# A Nanobody on a Cupin Strand Surface: Interface Variants

The most distinctive feature of this site is an exposed phenylalanine on a strand, with glycine and alanines close by and a charged patch of arginine, lysine and glutamate within reach of the same binder. The target is a cupin type-2 domain-containing protein from Burkholderiaceae; the binder is a nanobody. All structures and binding effects here are computed estimates, and only experiments could confirm them.

Target sequence: MSELAIDKPGFFKKDELPTQVNQAQMVQQLLTGRNGMVVWSKIKAGTFTAAHTHHNEQITWVISGRMDFRLGDEKRTCVAGDLLLIPGNVEHEVLYVDECEIIEFFTPPRLDLFPAAAHSVFGI

Starting nanobody sequence: QVQLVESGGGLVQAGGSLRLSCAASGRTSSIKAMGWFRQAPGKEREFVAAIFWSGGSTYYADSVKGRFTISRDNAKNTVYLQMNSLKPEDTAVYYCAANKKSTGVVGSPEIYNYWGQGTQVTVSS

A model of the two together, with the target as the first chain:
Amino acid sequence: MSELAIDKPGFFKKDELPTQVNQAQMVQQLLTGRNGMVVWSKIKAGTFTAAHTHHNEQITWVISGRMDFRLGDEKRTCVAGDLLLIPGNVEHEVLYVDECEIIEFFTPPRLDLFPAAAHSVFGI
Amino acid sequence: QVQLVESGGGLVQAGGSLRLSCAASGRTSSIKAMGWFRQAPGKEREFVAAIFWSGGSTYYADSVKGRFTISRDNAKNTVYLQMNSLKPEDTAVYYCAANKKSTGVVGSPEIYNYWGQGTQVTVSS
Repeated sequence: MSELAIDKPGFFKKDELPTQVNQAQMVQQLLTGRNGMVVWSKIKAGTFTAAHTHHNEQITWVISGRMDFRLGDEKRTCVAGDLLLIPGNVEHEVLYVDECEIIEFFTPPRLDLFPAAAHSVFGI
Repeated sequence: QVQLVESGGGLVQAGGSLRLSCAASGRTSSIKAMGWFRQAPGKEREFVAAIFWSGGSTYYADSVKGRFTISRDNAKNTVYLQMNSLKPEDTAVYYCAANKKSTGVVGSPEIYNYWGQGTQVTVSS
């Protein structure tokens, strides 16, 4: 088991975190500890994520823009200042109507957001 | 597979209205979104509007916002494009498209797996 960066206390600036682009073309910066993760995302207008689930509990904080979000059986247009709680395995989907910025929290960390080479710090 | 059949095109004077229909058949249960693109001669295919199957959210190109409305009829597996206040610049072949991908940018033609044959819309001055 390695005590690499995720187990050491530290101070960070968002803009100094590594930037990645996911398959939805979202520009993301992330910081993970062993038990929790935060993701900052900049998202083009018209981006969508179709209905899906994951075991990770998710909290999404809308910083800017407008998105149409379905959470289980409920739908809402979300705007800056809105927060969403998505318990594990609850189906959700989203259409980003405008260019959006969001901050998302996951517990446990979303390993699928990391290159496979980084997974070893989680004991895998 | 999915087959898409457009109808409702035609000739209309500027300021007029048309309603396009797109009927989907085949293995439609995996469709995530349906939408419309258009192509004028010598131009690239341009996104017009899309509607998402599960949540019903809609998305429009800036050039048509406020004039065009996309809708769907669940019972008929059909998507409609109501086109109001038509302009000569709206003249094009209109294509229906369906997307099965789990994520992407809805206005990008490369995410659409299935396309109809197109229907001509001509707006005269």

Numbering runs sequentially along each chain, so nanobody positions do not follow an antibody scheme. The phenylalanine is target Phe48. In the starting model, binder Phe52 (CDR2) and Ile111 (CDR3) pack against it, while the backbone of binder Gly104 hydrogen-bonds to its backbone. Binder Ser54 hydrogen-bonds to target Arg70 and Glu93, and the backbone of binder Gly55 to target Lys75. Each variant below is compared with the template, the best design at that point.

## Gly104→Asp

Binder Gly104 sits in CDR3, where its backbone pairs with that of target Phe48. The swap adds a charged side chain to a residue that had none. This variant comes out far behind in the prediction, and the template stays unchanged. The model no longer settles on a reliable placement, so no new contacts can be read. A likely reason is that the added bulk and charge fit poorly beside an aromatic residue.

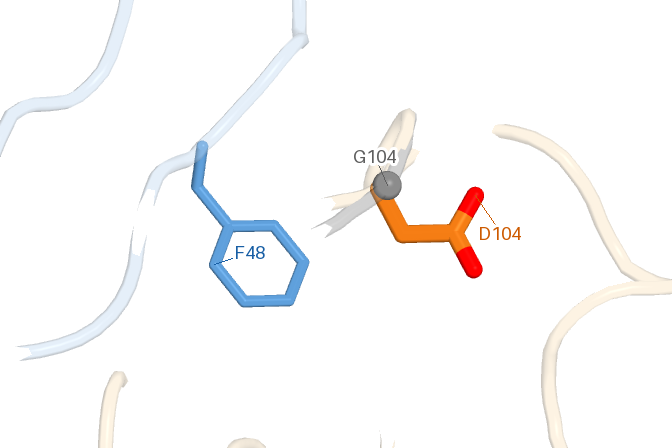
Close-up of Gly104→Asp, with the old side chain in gray, the new one in orange and target Phe48 in blue. Only one of the repeated predictions is pictured each time, with dashes for its possible hydrogen bonds; the text counts only contacts that most of the models share.

## Thr103→Asn with Gly104→Phe

Binder Thr103 packs against target Ala24, and its side chain hydrogen-bonds to the backbone of Phe48. Gly104 makes the backbone pairing described above. Changing both is computed to be strongly unfavorable, and the template is kept. Again the predicted placement is unreliable. Bulk at position 104 may be the problem, as it may be for aspartate, but the pair cannot show how much each swap contributes.

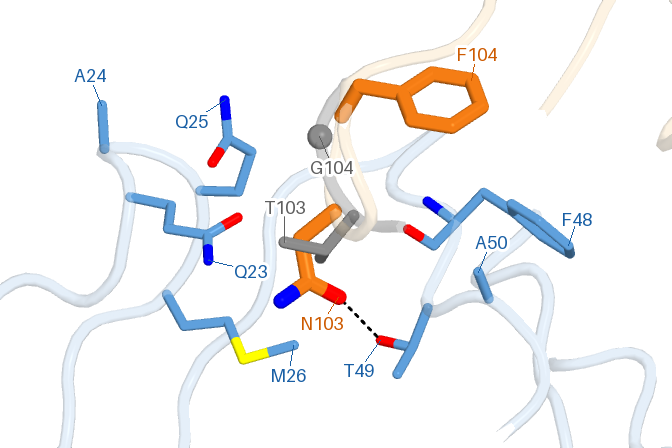
Close-up of Thr103→Asn and Gly104→Phe near target Ala24, Phe48 and Ala50.

## Lys32→Arg

Binder Lys32, in CDR1, lies against target Ala50. The swap retains the positive charge. In the prediction the variant is level with the template, which therefore stays as it is. Arg32 still packs on Ala50 and adds a side-chain hydrogen bond to the backbone of Ala51. The similar charge and size of the two residues may explain why so little changes; the extra bond brings no computed gain.

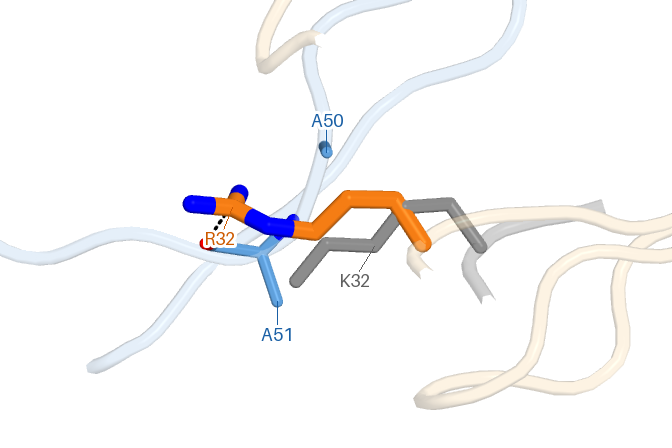
Close-up of Lys32→Arg beside target Ala50 and Ala51.

## Gly55→Ser with Val105→Thr

Gly55 in CDR2 offers only its backbone hydrogen bond to target Lys75. Val105 in CDR3 has just light contact with the stretch from Ala45 to Phe48. Together the swaps come out ahead in the prediction, and both are carried forward. Ser55 keeps the backbone bond and gains packing and a hydrogen bond with target Glu93, while Thr105 still makes only light contact. The new polar partner for Glu93 is a plausible source of the gain, though the swaps are not separated.

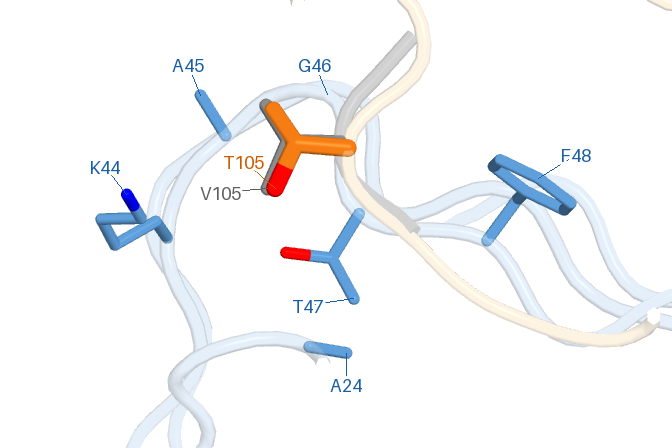
Close-up of Val105→Thr along target Ala45, Gly46, Thr47 and Phe48.

## Ser54→Ala with Val106→Thr

Binder Ser54 hydrogen-bonds to target Arg70 and Glu93. Val106 pairs backbone to backbone with Gly46 and packs on Gly46 and Phe48. This double variant is computed to be unfavorable, and the template holds. Ala54 loses both hydrogen bonds. Thr106 gains a side-chain bond to the backbone of Gly46 but no longer packs on Phe48. Lost polar contact at 54 and lost greasy contact at 106 could each contribute.

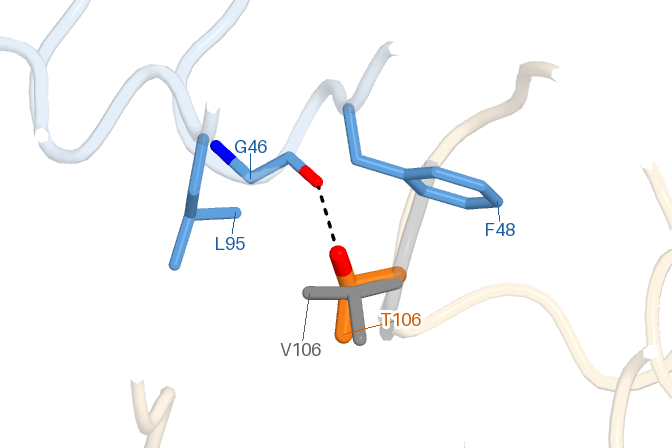
Close-up of Val106→Thr beside target Gly46, Phe48 and Leu95.

## Lys101→Ile

Binder Lys101, in CDR3, only grazes target Phe48 and Ala50. The variant comes out behind in the prediction, so lysine stays. Ile101 grazes the same two residues, while Ser54, unchanged itself, loses its hydrogen bond to Arg70. The direct contacts do not explain the result; loss of the positive charge is one possibility.

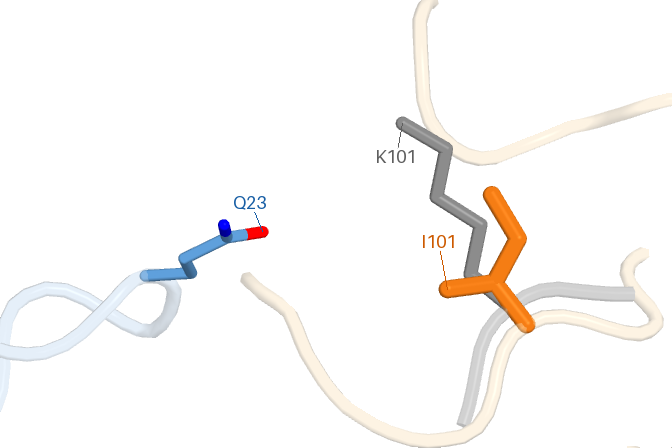
Close-up of Lys101→Ile with target Gln23.

## Phe52→Leu

Binder Phe52 packs on target Phe48 and Leu95 from CDR2. The swap replaces an aromatic ring with a smaller aliphatic chain. It is computed to be favorable, and Leu52 joins the template. Leu52 covers the same two residues. Nearby, Tyr59 trades Leu95 for Ala45, and Thr105 now packs on Gly46. The smaller side chain may let its neighbors fit more closely.

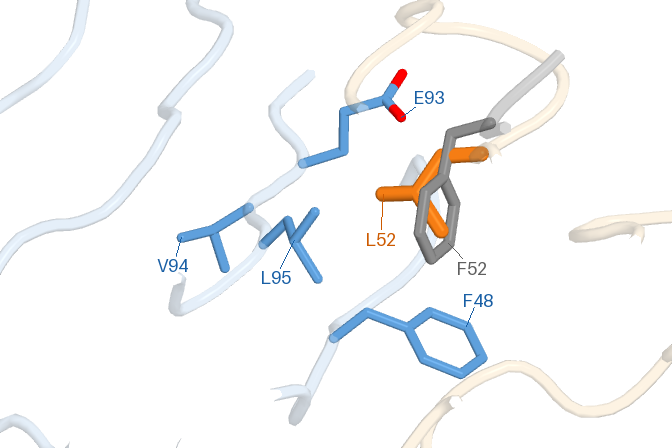
Close-up of Phe52→Leu against target Phe48, Glu93, Val94 and Leu95.

## Leu52→Ile with Lys101→Pro

Leu52 packs on target Phe48 and Leu95; Lys101 has slight contact with Phe48. Changing both leaves the variant far behind in the prediction, and neither swap is kept. Ile52 retains both packing partners, and Pro101 only grazes Ala50. Elsewhere, Lys32 no longer packs on Ala50 and Ser55 loses its contacts with Glu93. Proline's rigidity may disturb the CDR3 loop, but an effect of Ile52 cannot be excluded.

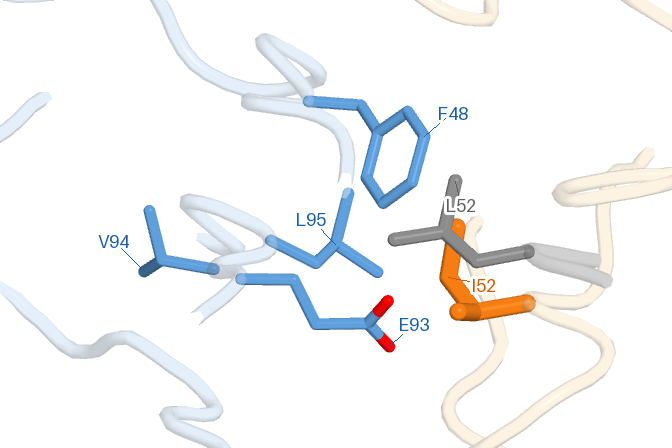
Close-up of Leu52→Ile against target Phe48, Glu93, Val94 and Leu95.

## Lys101→Leu with Ile111→Tyr

Lys101 again has little contact, while binder Ile111, late in CDR3, packs on target Phe48. The pair is computed to be strongly unfavorable, leaving the template as it was. Tyr111 holds no steady contact with the target, and Leu101 just brushes Ala50. The larger, more polar tyrosine may not fit where isoleucine did, although the loss of Lys101's charge could also matter.

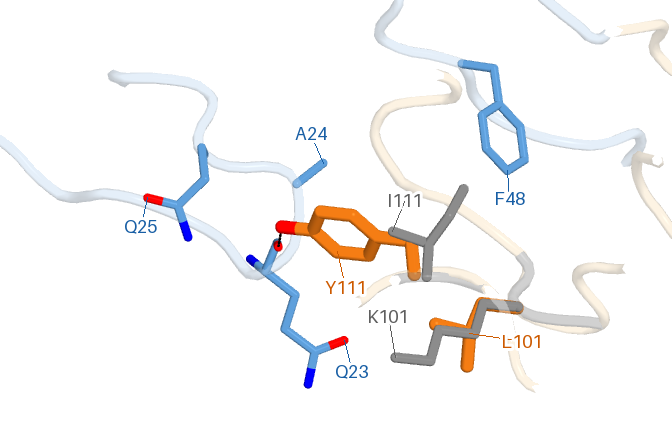
Close-up of Lys101→Leu and Ile111→Tyr near target Gln23, Ala24 and Phe48.

## Ser57→Met with Tyr59→Val

Binder Ser57 hydrogen-bonds to target Lys75 and packs on Leu95. Tyr59 packs on Ala45, Gly46 and Val97. With both swapped, the variant comes out behind in the prediction, and the template remains. Met57 spreads over a wide area from Asp68 to Leu95, yet Val59 reaches only Leu95, and Ser54 and Ser55 lose contacts with Glu93. Valine may simply be too small to replace tyrosine's reach, which would offset the added contact at 57.

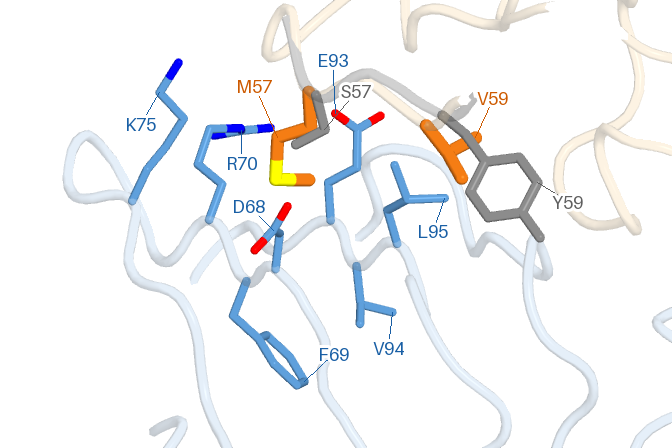
Close-up of Ser57→Met and Tyr59→Val around target Asp68, Phe69, Lys75 and Leu95.

## Leu52→Met with Gly104→Ser

Leu52 covers target Phe48 and Leu95, and Gly104 makes its backbone pairing with Phe48. This double swap is computed to be strongly unfavorable; both original residues stay. Met52 keeps its packing and Ser104 keeps the backbone bond, but neighboring Thr103 loses its hydrogen bond to the backbone of Phe48. Even a small side chain at 104 may disturb the loop, though Met52 could share the blame.

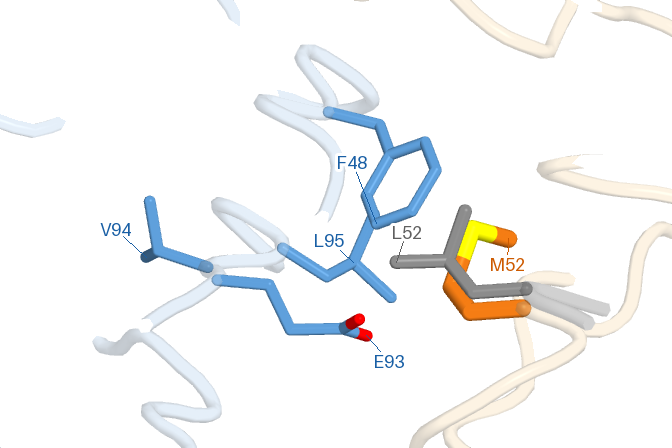
Close-up of Leu52→Met against target Phe48, Glu93, Val94 and Leu95.

## Ser54→Asn with Ser57→Phe

Ser54 hydrogen-bonds to target Glu93, while Ser57 hydrogen-bonds to Lys75 and packs on Leu95. The two swaps together come out ahead in the prediction, and both enter the template. Asn54 keeps its bond to Glu93 and adds packing there. Phe57 gives up the hydrogen bond but packs on Asp68, Phe69, Arg70, Lys75 and Leu95. The broad aromatic surface is a reasonable explanation, with Asn54 possibly helping.

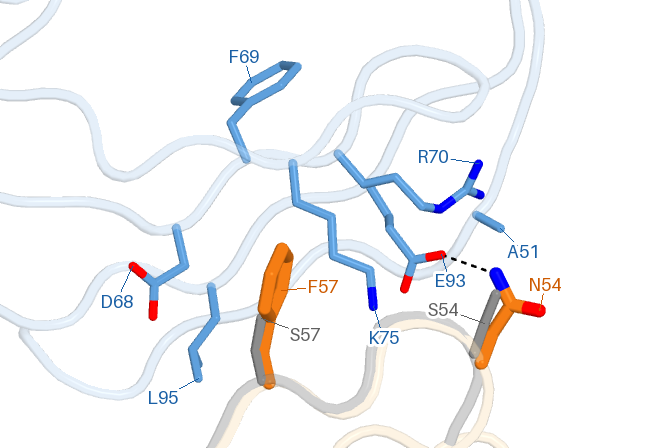
Close-up of Ser54→Asn and Ser57→Phe around target Asp68, Arg70, Lys75, Glu93 and Leu95.

## Ser55→Phe with Ile111→Leu

Ser55 bonds to target Lys75 through its backbone, and also hydrogen-bonds to and packs on Glu93. Ile111 now only skims Phe48. The variant is computed to be unfavorable, so neither swap is adopted. Phe55 packs on Arg70 and Lys75 but loses every hydrogen bond, while Leu111 gains packing on Phe48. The loss of polar contact with Glu93 probably outweighs the added greasy surface.

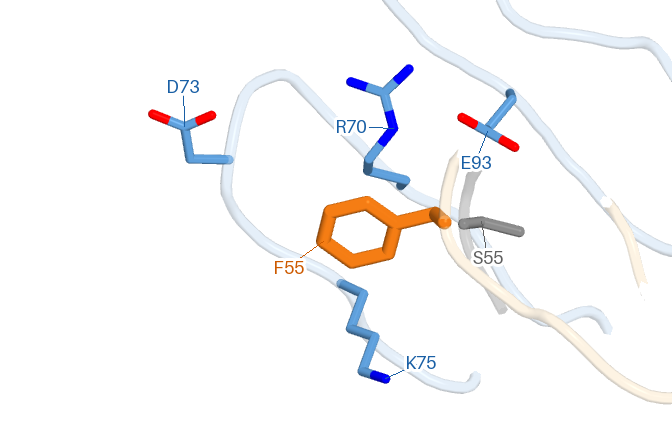
Close-up of Ser55→Phe near target Arg70, Asp73, Lys75 and Glu93.

## Ser55→Asn with Tyr59→Asp

Ser55 has the same contacts with Lys75 and Glu93, and Tyr59 packs on Ala45, Gly46 and Val97. The pair comes out behind in the prediction, and the template is retained. Asn55 preserves all of serine's listed contacts, whereas Asp59 barely reaches Gly46 and Leu95. Replacing a large aromatic ring with a small charged group is the likelier cause.

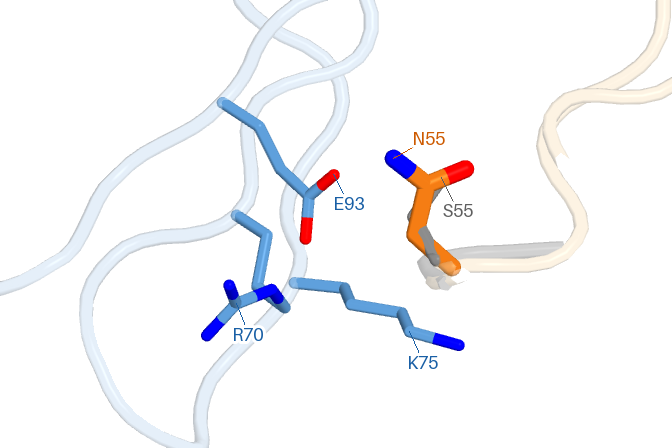
Close-up of Ser55→Asn beside target Arg70, Lys75 and Glu93.

## Ser55→Gly with Thr103→Tyr

Ser55 again holds target Lys75 and Glu93. Thr103 packs on Gln23 and Ala24, with its side chain bonded to the backbone of Phe48. Changing both is computed to be unfavorable, and the template stands. Gly55 keeps only backbone bonds, and Asn54 loses its contacts with Glu93. Tyr103 gains a hydrogen bond to Gln23 but loses the one to Phe48. Fewer side-chain contacts with Glu93 may account for the drop, alone or together with the change at 103.

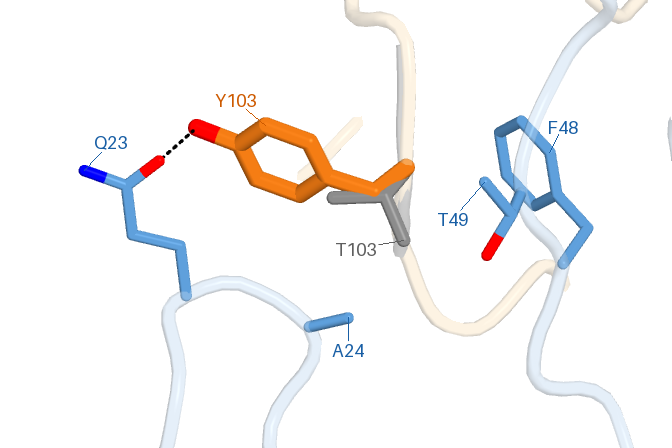
Close-up of Thr103→Tyr near target Gln23, Ala24, Phe48 and Thr49.

## The final design

The overall best is the template carrying Leu52, Asn54, Ser55, Phe57 and Thr105. It comes out far ahead of the starting nanobody in the prediction, with a confidently modelled interface.

Final nanobody sequence: QVQLVESGGGLVQAGGSLRLSCAASGRTSSIKAMGWFRQAPGKEREFVAAILWNSGFTYYADSVKGRFTISRDNAKNTVYLQMNSLKPEDTAVYYCAANKKSTGTVGSPEIYNYWGQGTQVTVSS

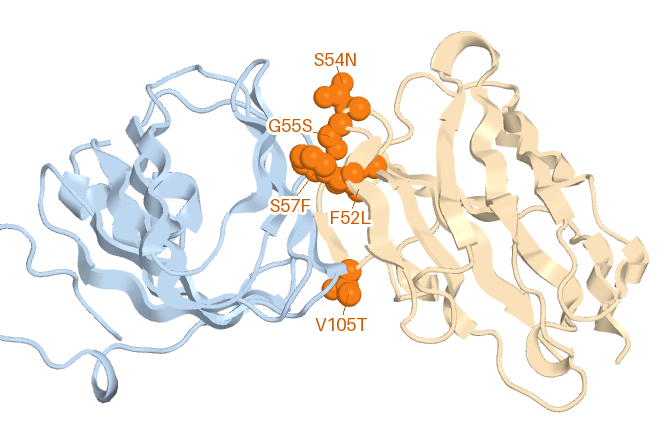
The whole final complex, with the target in pale blue, the binder in pale orange and the side chains that differ from the start as orange spheres.

## What this target wants from a binder

The predictions favor a CDR2 that combines greasy and polar contact. Position 52 suits leucine, which improves on phenylalanine by itself; isoleucine and methionine fall behind only in pairs, so their own effects are uncertain. Position 55 suits a small polar residue facing Glu93, and asparagine at 54 appears compatible with that role. Phenylalanine at 57 offers broad contact around Lys75 and Leu95, though its gain arrives together with Asn54. Tyrosine at 59 seems worth keeping, since both smaller replacements accompany losses.

In CDR3, the predictions favor glycine at 104: aspartate alone is strongly unfavorable, and larger or even slightly bulkier residues fail in company. Threonine at 103, valine at 106 and isoleucine at 111 also look best left alone, with less certainty because their swaps are always paired. Lysine at 101 matters more than its slight contacts suggest, for reasons the model does not show. In CDR1, position 32 accepts lysine or arginine equally. The main things to avoid are side chains at 104, and trading the polar contacts with Glu93 for bulk.